# Designing a minibinder against RNA 2',3'-cyclic phosphodiesterase

The target is an RNA 2',3'-cyclic phosphodiesterase from Gammaproteobacteria. Its site spans a helix, neighboring strands and loops, mixing nonpolar patches with charged side chains.

Target sequence: MARLFFALWPGPETRDSLLKIRDTLPADCGRLISANNLHITLVFLGEVNAEKAECVMDRARQLSIKPVTLILDNIGWWNKTQVVWLAPAHIPEEIPIFVAELAAASTRCSVRLDQRPYRPHVTLARGVRRKPVLHSVIPVQWPVRGFSLIQSQTIPGGSSYKEIWSSP

The binder has two helices followed by an acidic tail.

Starting sequence: MSDDDDDDSSELRERHMKQFYRFVLKALRRSREEGNLDVAIHALKQYLAWVANGDDDDDDDDDQ

Folding the sequences together gives this model.
Amino acid sequence: MARLFFALWPGPETRDSLLKIRDTLPADCGRLISANNLHITLVFLGEVNAEKAECVMDRARQLSIKPVTLILDNIGWWNKTQVVWLAPAHIPEEIPIFVAELAAASTRCSVRLDQRPYRPHVTLARGVRRKPVLHSVIPVQWPVRGFSLIQSQTIPGGSSYKEIWSSP
Amino acid sequence: MSDDDDDDSSELRERHMKQFYRFVLKALRRSREEGNLDVAIHALKQYLAWVANGDDDDDDDDDQ
């Protein structure tokens, strides 16, 4: 069994821009997400066996996301999950179309998908117990040209991510 | 569920819900042209999730 998800992984310039925003967070903003863990989740697959993992990877490899630039211009805090996030006010339709394509491919591999609303975002900090004082941010441009299949493992201090496969 | 939300999250959430509604309409048109409903079905499932769970702030458990 492996814990898998599809994601957008930032290039170096996008990552640097995200870090500049993360590093401006107030001192009481819990645990900052490490530079290597910054991403946008597309589809969470959960725990899947080797046959399902191979099936989803084989089908996903035949899909491509149309190039699009995300503009991450909204910073906020979710009370229930206690996270500070960065998200686009405008979601280009290429993103939810591709998420739907990945979801369809995954369902054909008998993967049971999460029924929660898809909220594209980057988590910057976790364990943020009280509403932080957040200021408007310089928008982050995130050119999207591909996607990755990521394996997640829980380790002391958070999550460890390993790229299983990435689109060309 | 407005009792549990913050102001910034509520406005962005409402804006996104409207964007997903328009996305469903586009996916339906595309599926008619291509003869395949799978993408439109998943687009609709996403919109319905917004309607059912619109105020829930629970999206990061895959990162933690």

Every structure and outcome here is computed, and binding has not been measured. Each design adds replacements to the running best, initially the starting sequence.

## D6E, H16R, Q46E

Binder D6 grazes target W77, while H16 and Q46 hydrogen-bond to the target backbone at P88 and Y118. What do D6E, H16R and Q46E do?

Predicted binding is greatly reduced. The binder cannot be placed reliably, so new contacts are unknown; charges may suit the two backbone-binding positions poorly.

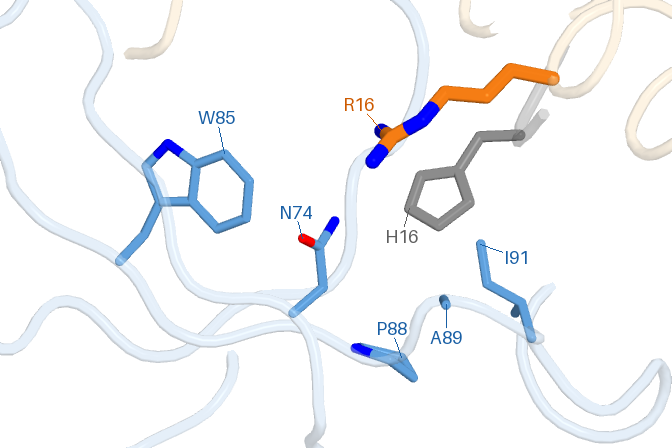
H16R is shown near target P88 and I91, with the old side chain gray, the new orange and target residues blue. Only one of the repeated predictions is pictured each time, with dashes for its possible hydrogen bonds; some don't hold up in repeat predictions, and the text doesn't count them.

## D56Q, D58Y, D62E

In the tail, D56, D58 and D62 hydrogen-bond to target R119, R116 and T41, respectively. How do D56Q, D58Y and D62E fare?

Predicted binding is about unchanged. Q56 keeps the backbone bond, Y58 meets target H121, and E62 makes only glancing contact. Binder D59 takes over the bond to R116, suggesting an adaptable tail.

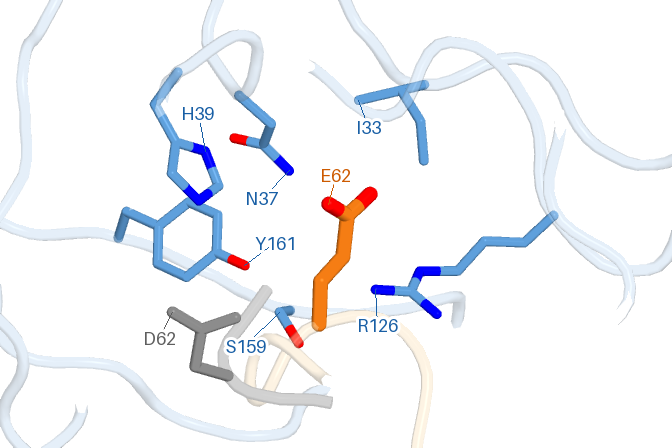
D62E appears near target H39 and R126, with the old binder overlaid on the new pose.

## R13E, Q19W, Q64T

Binder R13 sits near like-charged target R119, Q19 bonds to the target backbone at A89 and I91, and Q64 touches target R126. What follows from R13E, Q19W and Q64T?

This is a much poorer predicted binder, with no dependable placement. Tryptophan cannot reproduce glutamine's paired hydrogen bonds, which may outweigh any relief of repulsion.

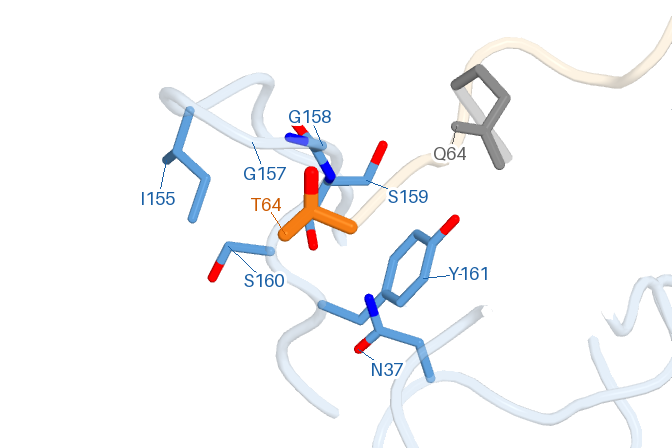
Q64T is overlaid on the earlier pose near target S159 and Y161.

## F23L, D57F, D62E

F23, in the first helix, rests on target P96 and I97; tail residues D57 and D62 touch target W78 and F44. What happens with F23L, D57F and D62E?

The replacements are predicted to impair binding. L23 keeps its partners, F57 adds target R119, and E62 shifts to target F5 and S159. Binder N53 loses its backbone bond to R119, a possible cause.

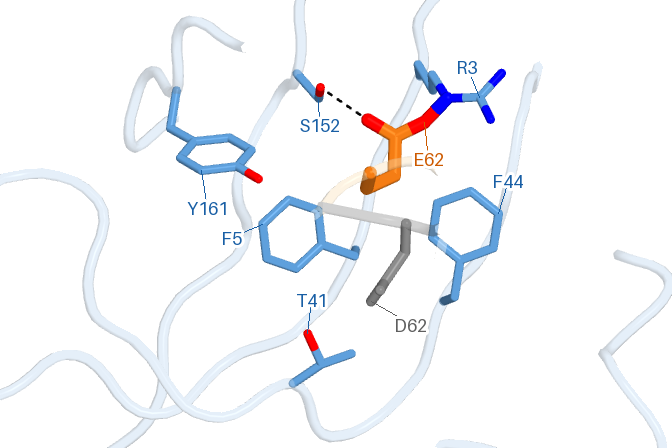
D62E is shown with target F5, T41 and F44.

## R13A, R15F, F23R

Along the first helix, R13 lies near target R119, R15 against target A89, and F23 against target P96 and I97. How does the design respond to R13A, R15F and F23R?

Predicted binding is sharply reduced, and no trustworthy pose emerges. Putting arginine's charge on a nonpolar patch is a plausible cause, though it is not tested alone.

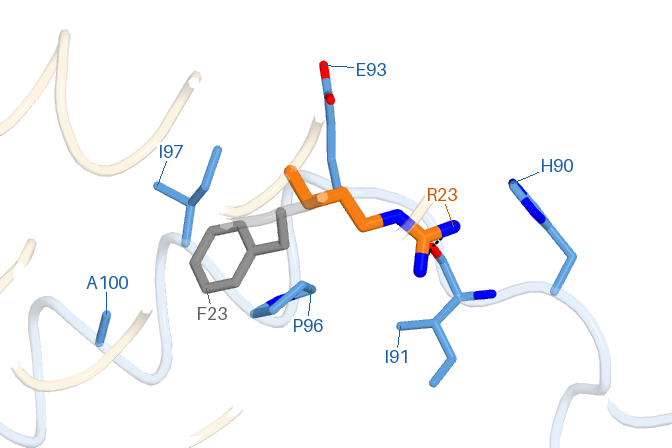
F23R is shown beside target P96 and I97.

## H16W, H42Q, D59G

Binder H16 touches target I91 and bonds to P88, H42 faces target A100, A103 and A104, and D59 touches target W78. What do H16W, H42Q and D59G bring?

Predicted binding is improved, and this becomes the running best. W16 keeps the backbone bond while spreading across target A87, P88, I91, R119 and P120. Q42 retains the alanines, and G59 makes little contact. The larger ring probably helps by burying more surface, although the credit cannot be separated.

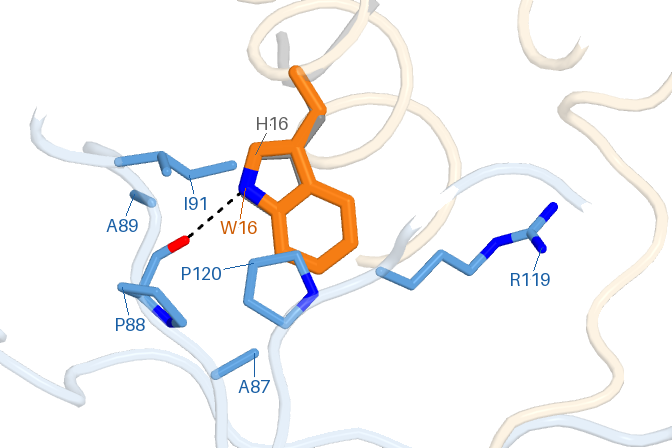
H16W is shown among target P88, I91, R119 and P120.

## D5A, D58S, D62R

Binder D5 bonds to target K131, D58 forms a salt bridge with target K80, and D62 touches target F44. What comes of removing these acids through D5A, D58S and D62R?

Predicted binding hardly changes. A5 disengages and S58 touches K80 without the bridge. R62 pairs with target D114 but approaches like-charged R116, so gains and losses may cancel.

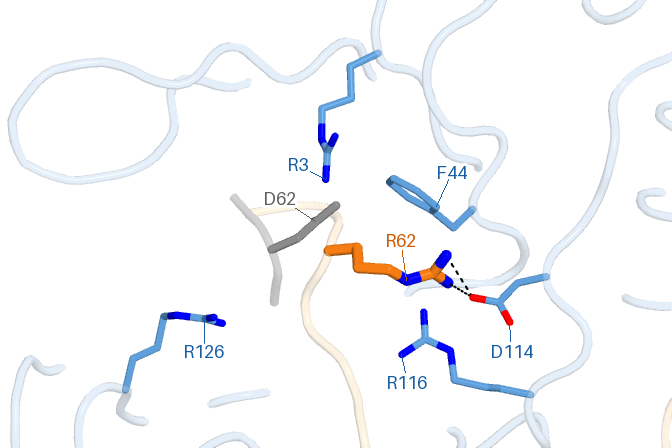
D62R is shown with target F44, D114 and R116.

## L12V, D57L, G59E

Binder L12 nestles against target N74, W85 and A89; D57 touches target W78, which G59 only brushes. Where do L12V, D57L and G59E lead?

The design is a far poorer predicted binder. V12 keeps only N74, L57 and E59 scarcely engage, and binder N53 loses its bond to target R119. Valine may be too short, with the tail changes adding to the cost.

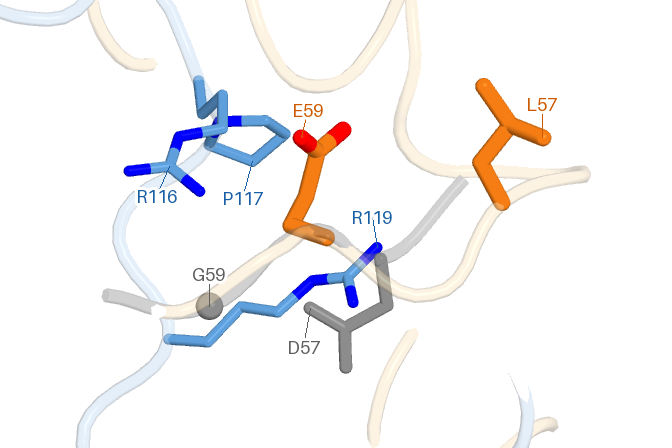
D57L and G59E appear near target R116, P117 and R119, with the old binder overlaid on the new pose.

## A49V, D56W, Q64V

A49, in the second helix, touches target P117, while D56 and Q64 make backbone bonds to target R119 and R126. What is the effect of A49V, D56W and Q64V?

Predicted binding is reduced. V49 adds target Q115 and R116, and V64 bonds to target Y161. However, binder positions 53 and 56 both lose their bonds to R119, perhaps because added bulk displaces the tail.

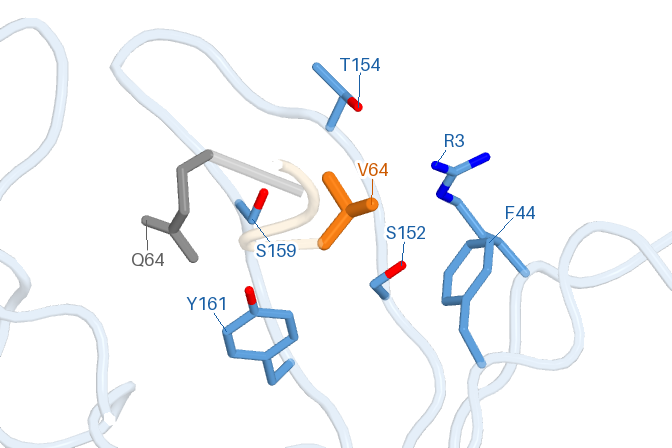
Q64V appears near target S159 and Y161, with the old binder overlaid on the new pose.

## W16L, F20Y, Q42V

Binder W16 lies between target I91 and P120, F20 contacts target I91, P96 and Y118, and Q42 covers the target helix's alanines. How do W16L, F20Y and Q42V compare?

They are predicted to impair binding severely. L16 retains only I91, Y20 trades its nonpolar contacts for a bond to Y118's backbone, and V42 keeps the alanines. Lost aromatic packing at positions 16 and 20 is the likeliest explanation.

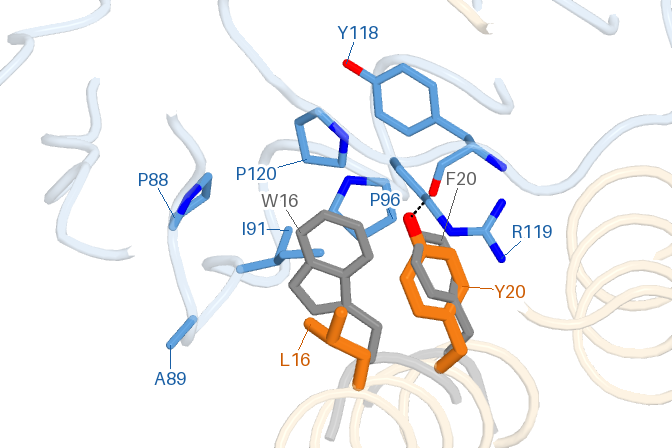
W16L and F20Y are shown with target I91, P96, Y118 and P120.

## D5A, N53Q, D61E

Binder D5 bonds to target K131, N53 touches target P117 and bonds to R119, and D61 pairs with target R126. What do D5A, N53Q and D61E change?

Predicted binding stays about level. A5 meets target W77, Q53 keeps P117 without the R119 bond, and E61 pairs with target R116. New salt bridges to R116 may offset the losses.

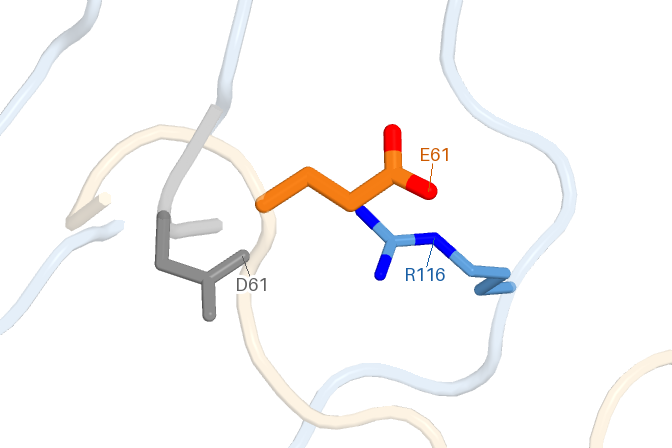
D61E appears beside target R116, with the old binder overlaid on the new pose.

## R30M, V39M, D58S

Binder R30 skims target I97 and E101, V39 touches E101, and D58 pairs with target K80. What results from R30M, V39M and D58S?

Predicted binding is essentially unchanged. M30 settles on I97, M39 adds target A100, and S58 gives up the salt bridge. Modest nonpolar gains may merely balance what is lost.

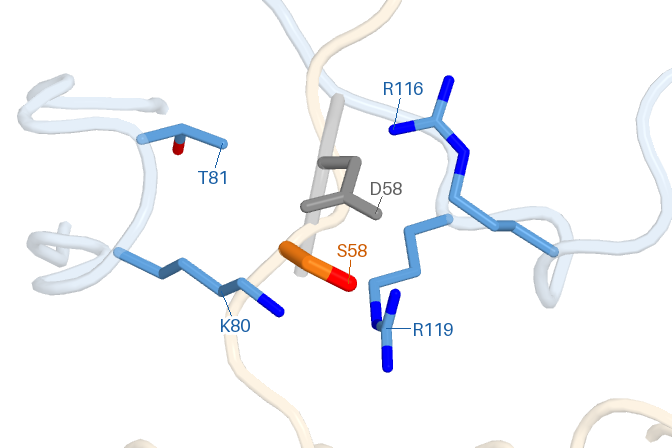
D58S is shown with target K80 and R116.

## S9N, N53H, D61S

Binder S9 lightly contacts target W77 and W85, N53 engages target P117 and R119, and D61 pairs with target R126. How do S9N, N53H and D61S turn out?

This is a better predicted binder and becomes the running best. N9 bonds to W77's backbone and rests against W85, H53 keeps both partners, and S61 has no lasting contact. Asparagine's longer reach may anchor the first helix, though its contribution is not isolated.

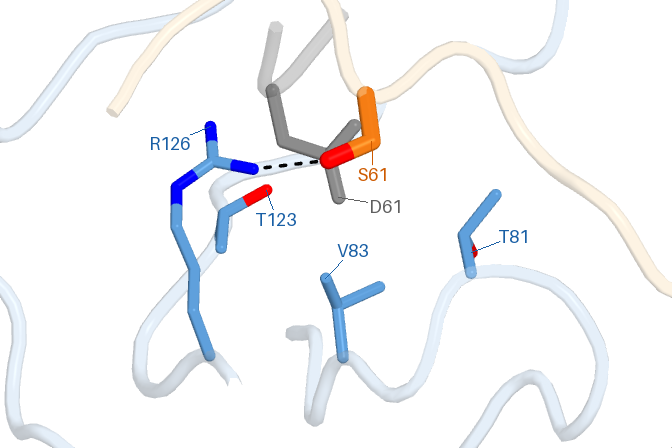
D61S is shown near target V83 and R126.

## F23A, S61D, D63W

Binder F23 touches target P96, S61 is unengaged, and D63 contacts target R126 and Y161. What happens under F23A, S61D and D63W?

Little changes in predicted binding. A23 still reaches P96, D61 pairs with R126, and W63 meets target F44. The ring at position 23 seems dispensable, unless the new contacts compensate for it.

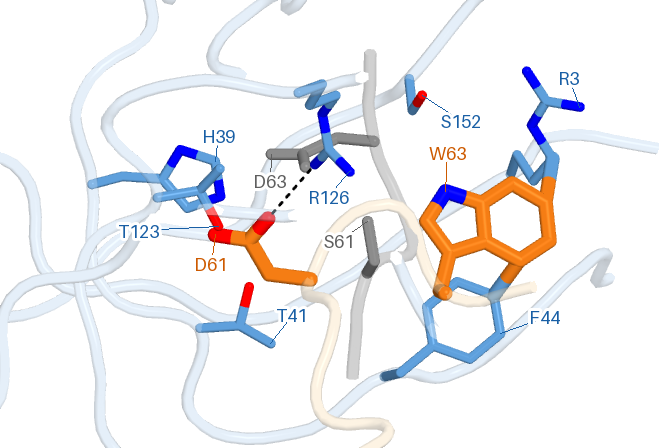
D63W and S61D appear near target F44 and R126, with the old binder overlaid on the new pose.

## W16H, Q19H, D63P

Binder W16 spans target A87, I91, R119 and P120, Q19 bonds to target A89 and I91, and D63 bonds to target R126. What do W16H, Q19H and D63P yield?

Predicted binding is reduced. H16 keeps its bond to target P88 but otherwise touches only I91, and H19 loses the I91 bond. P63 gains target F5, F44 and S152, apparently too little to repay the first helix's losses.

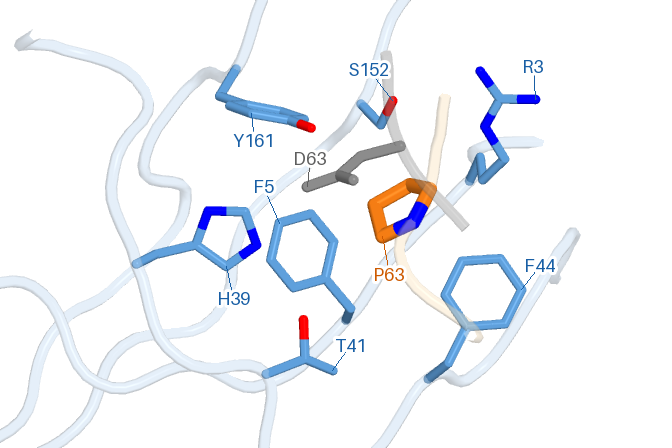
D63P is shown among target F5, F44, S152 and Y161.

## W50S, S61D, D62A

W50, in the second helix, lies against target P117 and R119; S61 is free, and D62 grazes target T41 and F44. How do W50S, S61D and D62A perform?

The result is a poorer predicted binder. D61 pairs with target R116 and A62 meets target F5 and F44, but S50 hardly reaches P117 and binder H53 loses its R119 bond. The tryptophan probably braces this target loop.

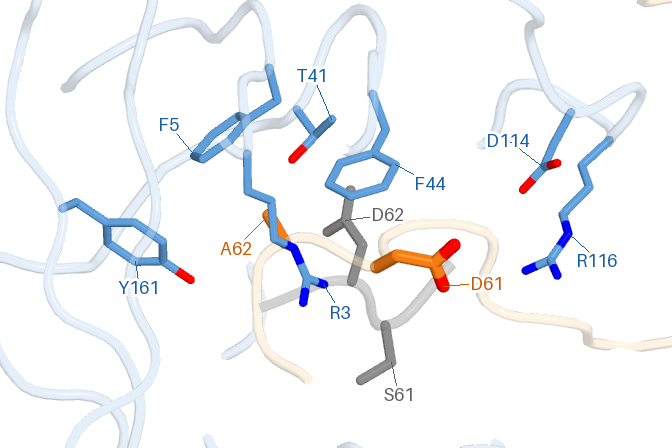
D62A and S61D are shown with target F5, F44 and R116.

## N9S, Q42F, G59D

Binder N9 bonds to target W77, Q42 covers target A100, A103 and A104, and G59 brushes target W78. What follows N9S, Q42F and G59D?

Together they are predicted to impair binding. S9 disengages, F42 exchanges A104 for target V99, and D59 contacts W78 while neighboring tail bonds to target K80 and R119 disappear. Losing these bonds and the N9 anchor may explain the decline.

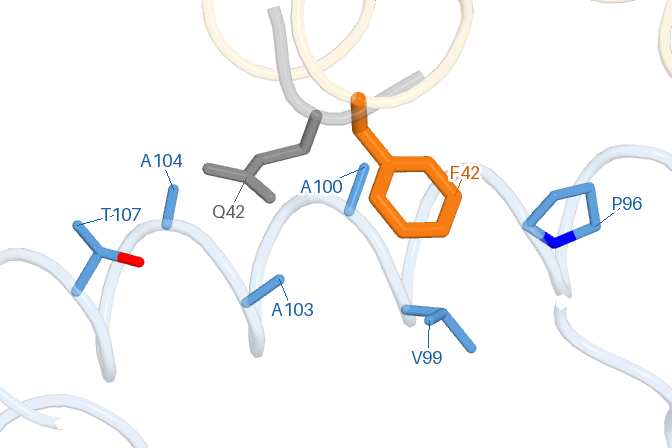
Q42F is shown against target V99, A100, A103 and A104.

## What this target wants from a binder

The best design overall carries S9N, H16W, H42Q, N53H, D59G and D61S. It is a better predicted binder than the start, with a confidently modelled interface.

Final sequence: MSDDDDDDNSELRERWMKQFYRFVLKALRRSREEGNLDVAIQALKQYLAWVAHGDDDDGDSDDQ

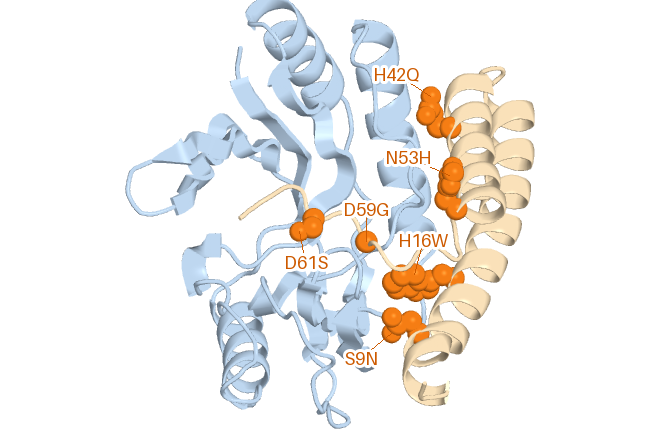
The final complex shows the target in pale blue, the binder in pale orange and the replaced side chains as orange spheres.

Because replacements come in groups, preferences at single positions are inferences. On the binder's first helix, the predictions favor tryptophan at 16 and phenylalanine at 20 around target I91, and leucine at 12 against target W85. They also favor amides that bond to the target backbone: binder N9, Q19 and, on the second helix, Q46. That helix appears best served by glutamine at 42 over the target's alanines and tryptophan at 50 against target P117 and R119.

Early in the tail, the predictions favor glycine at 59 and preserved backbone bonds to target R119. The tail's far end changes partners readily, with no clear predicted gain from extra contacts. The changes to avoid appear to be smaller side chains at binder positions 12, 16 and 50, charges at 16, 23 and 46, rings at 19, and bulky nonpolar residues at 56 and 57.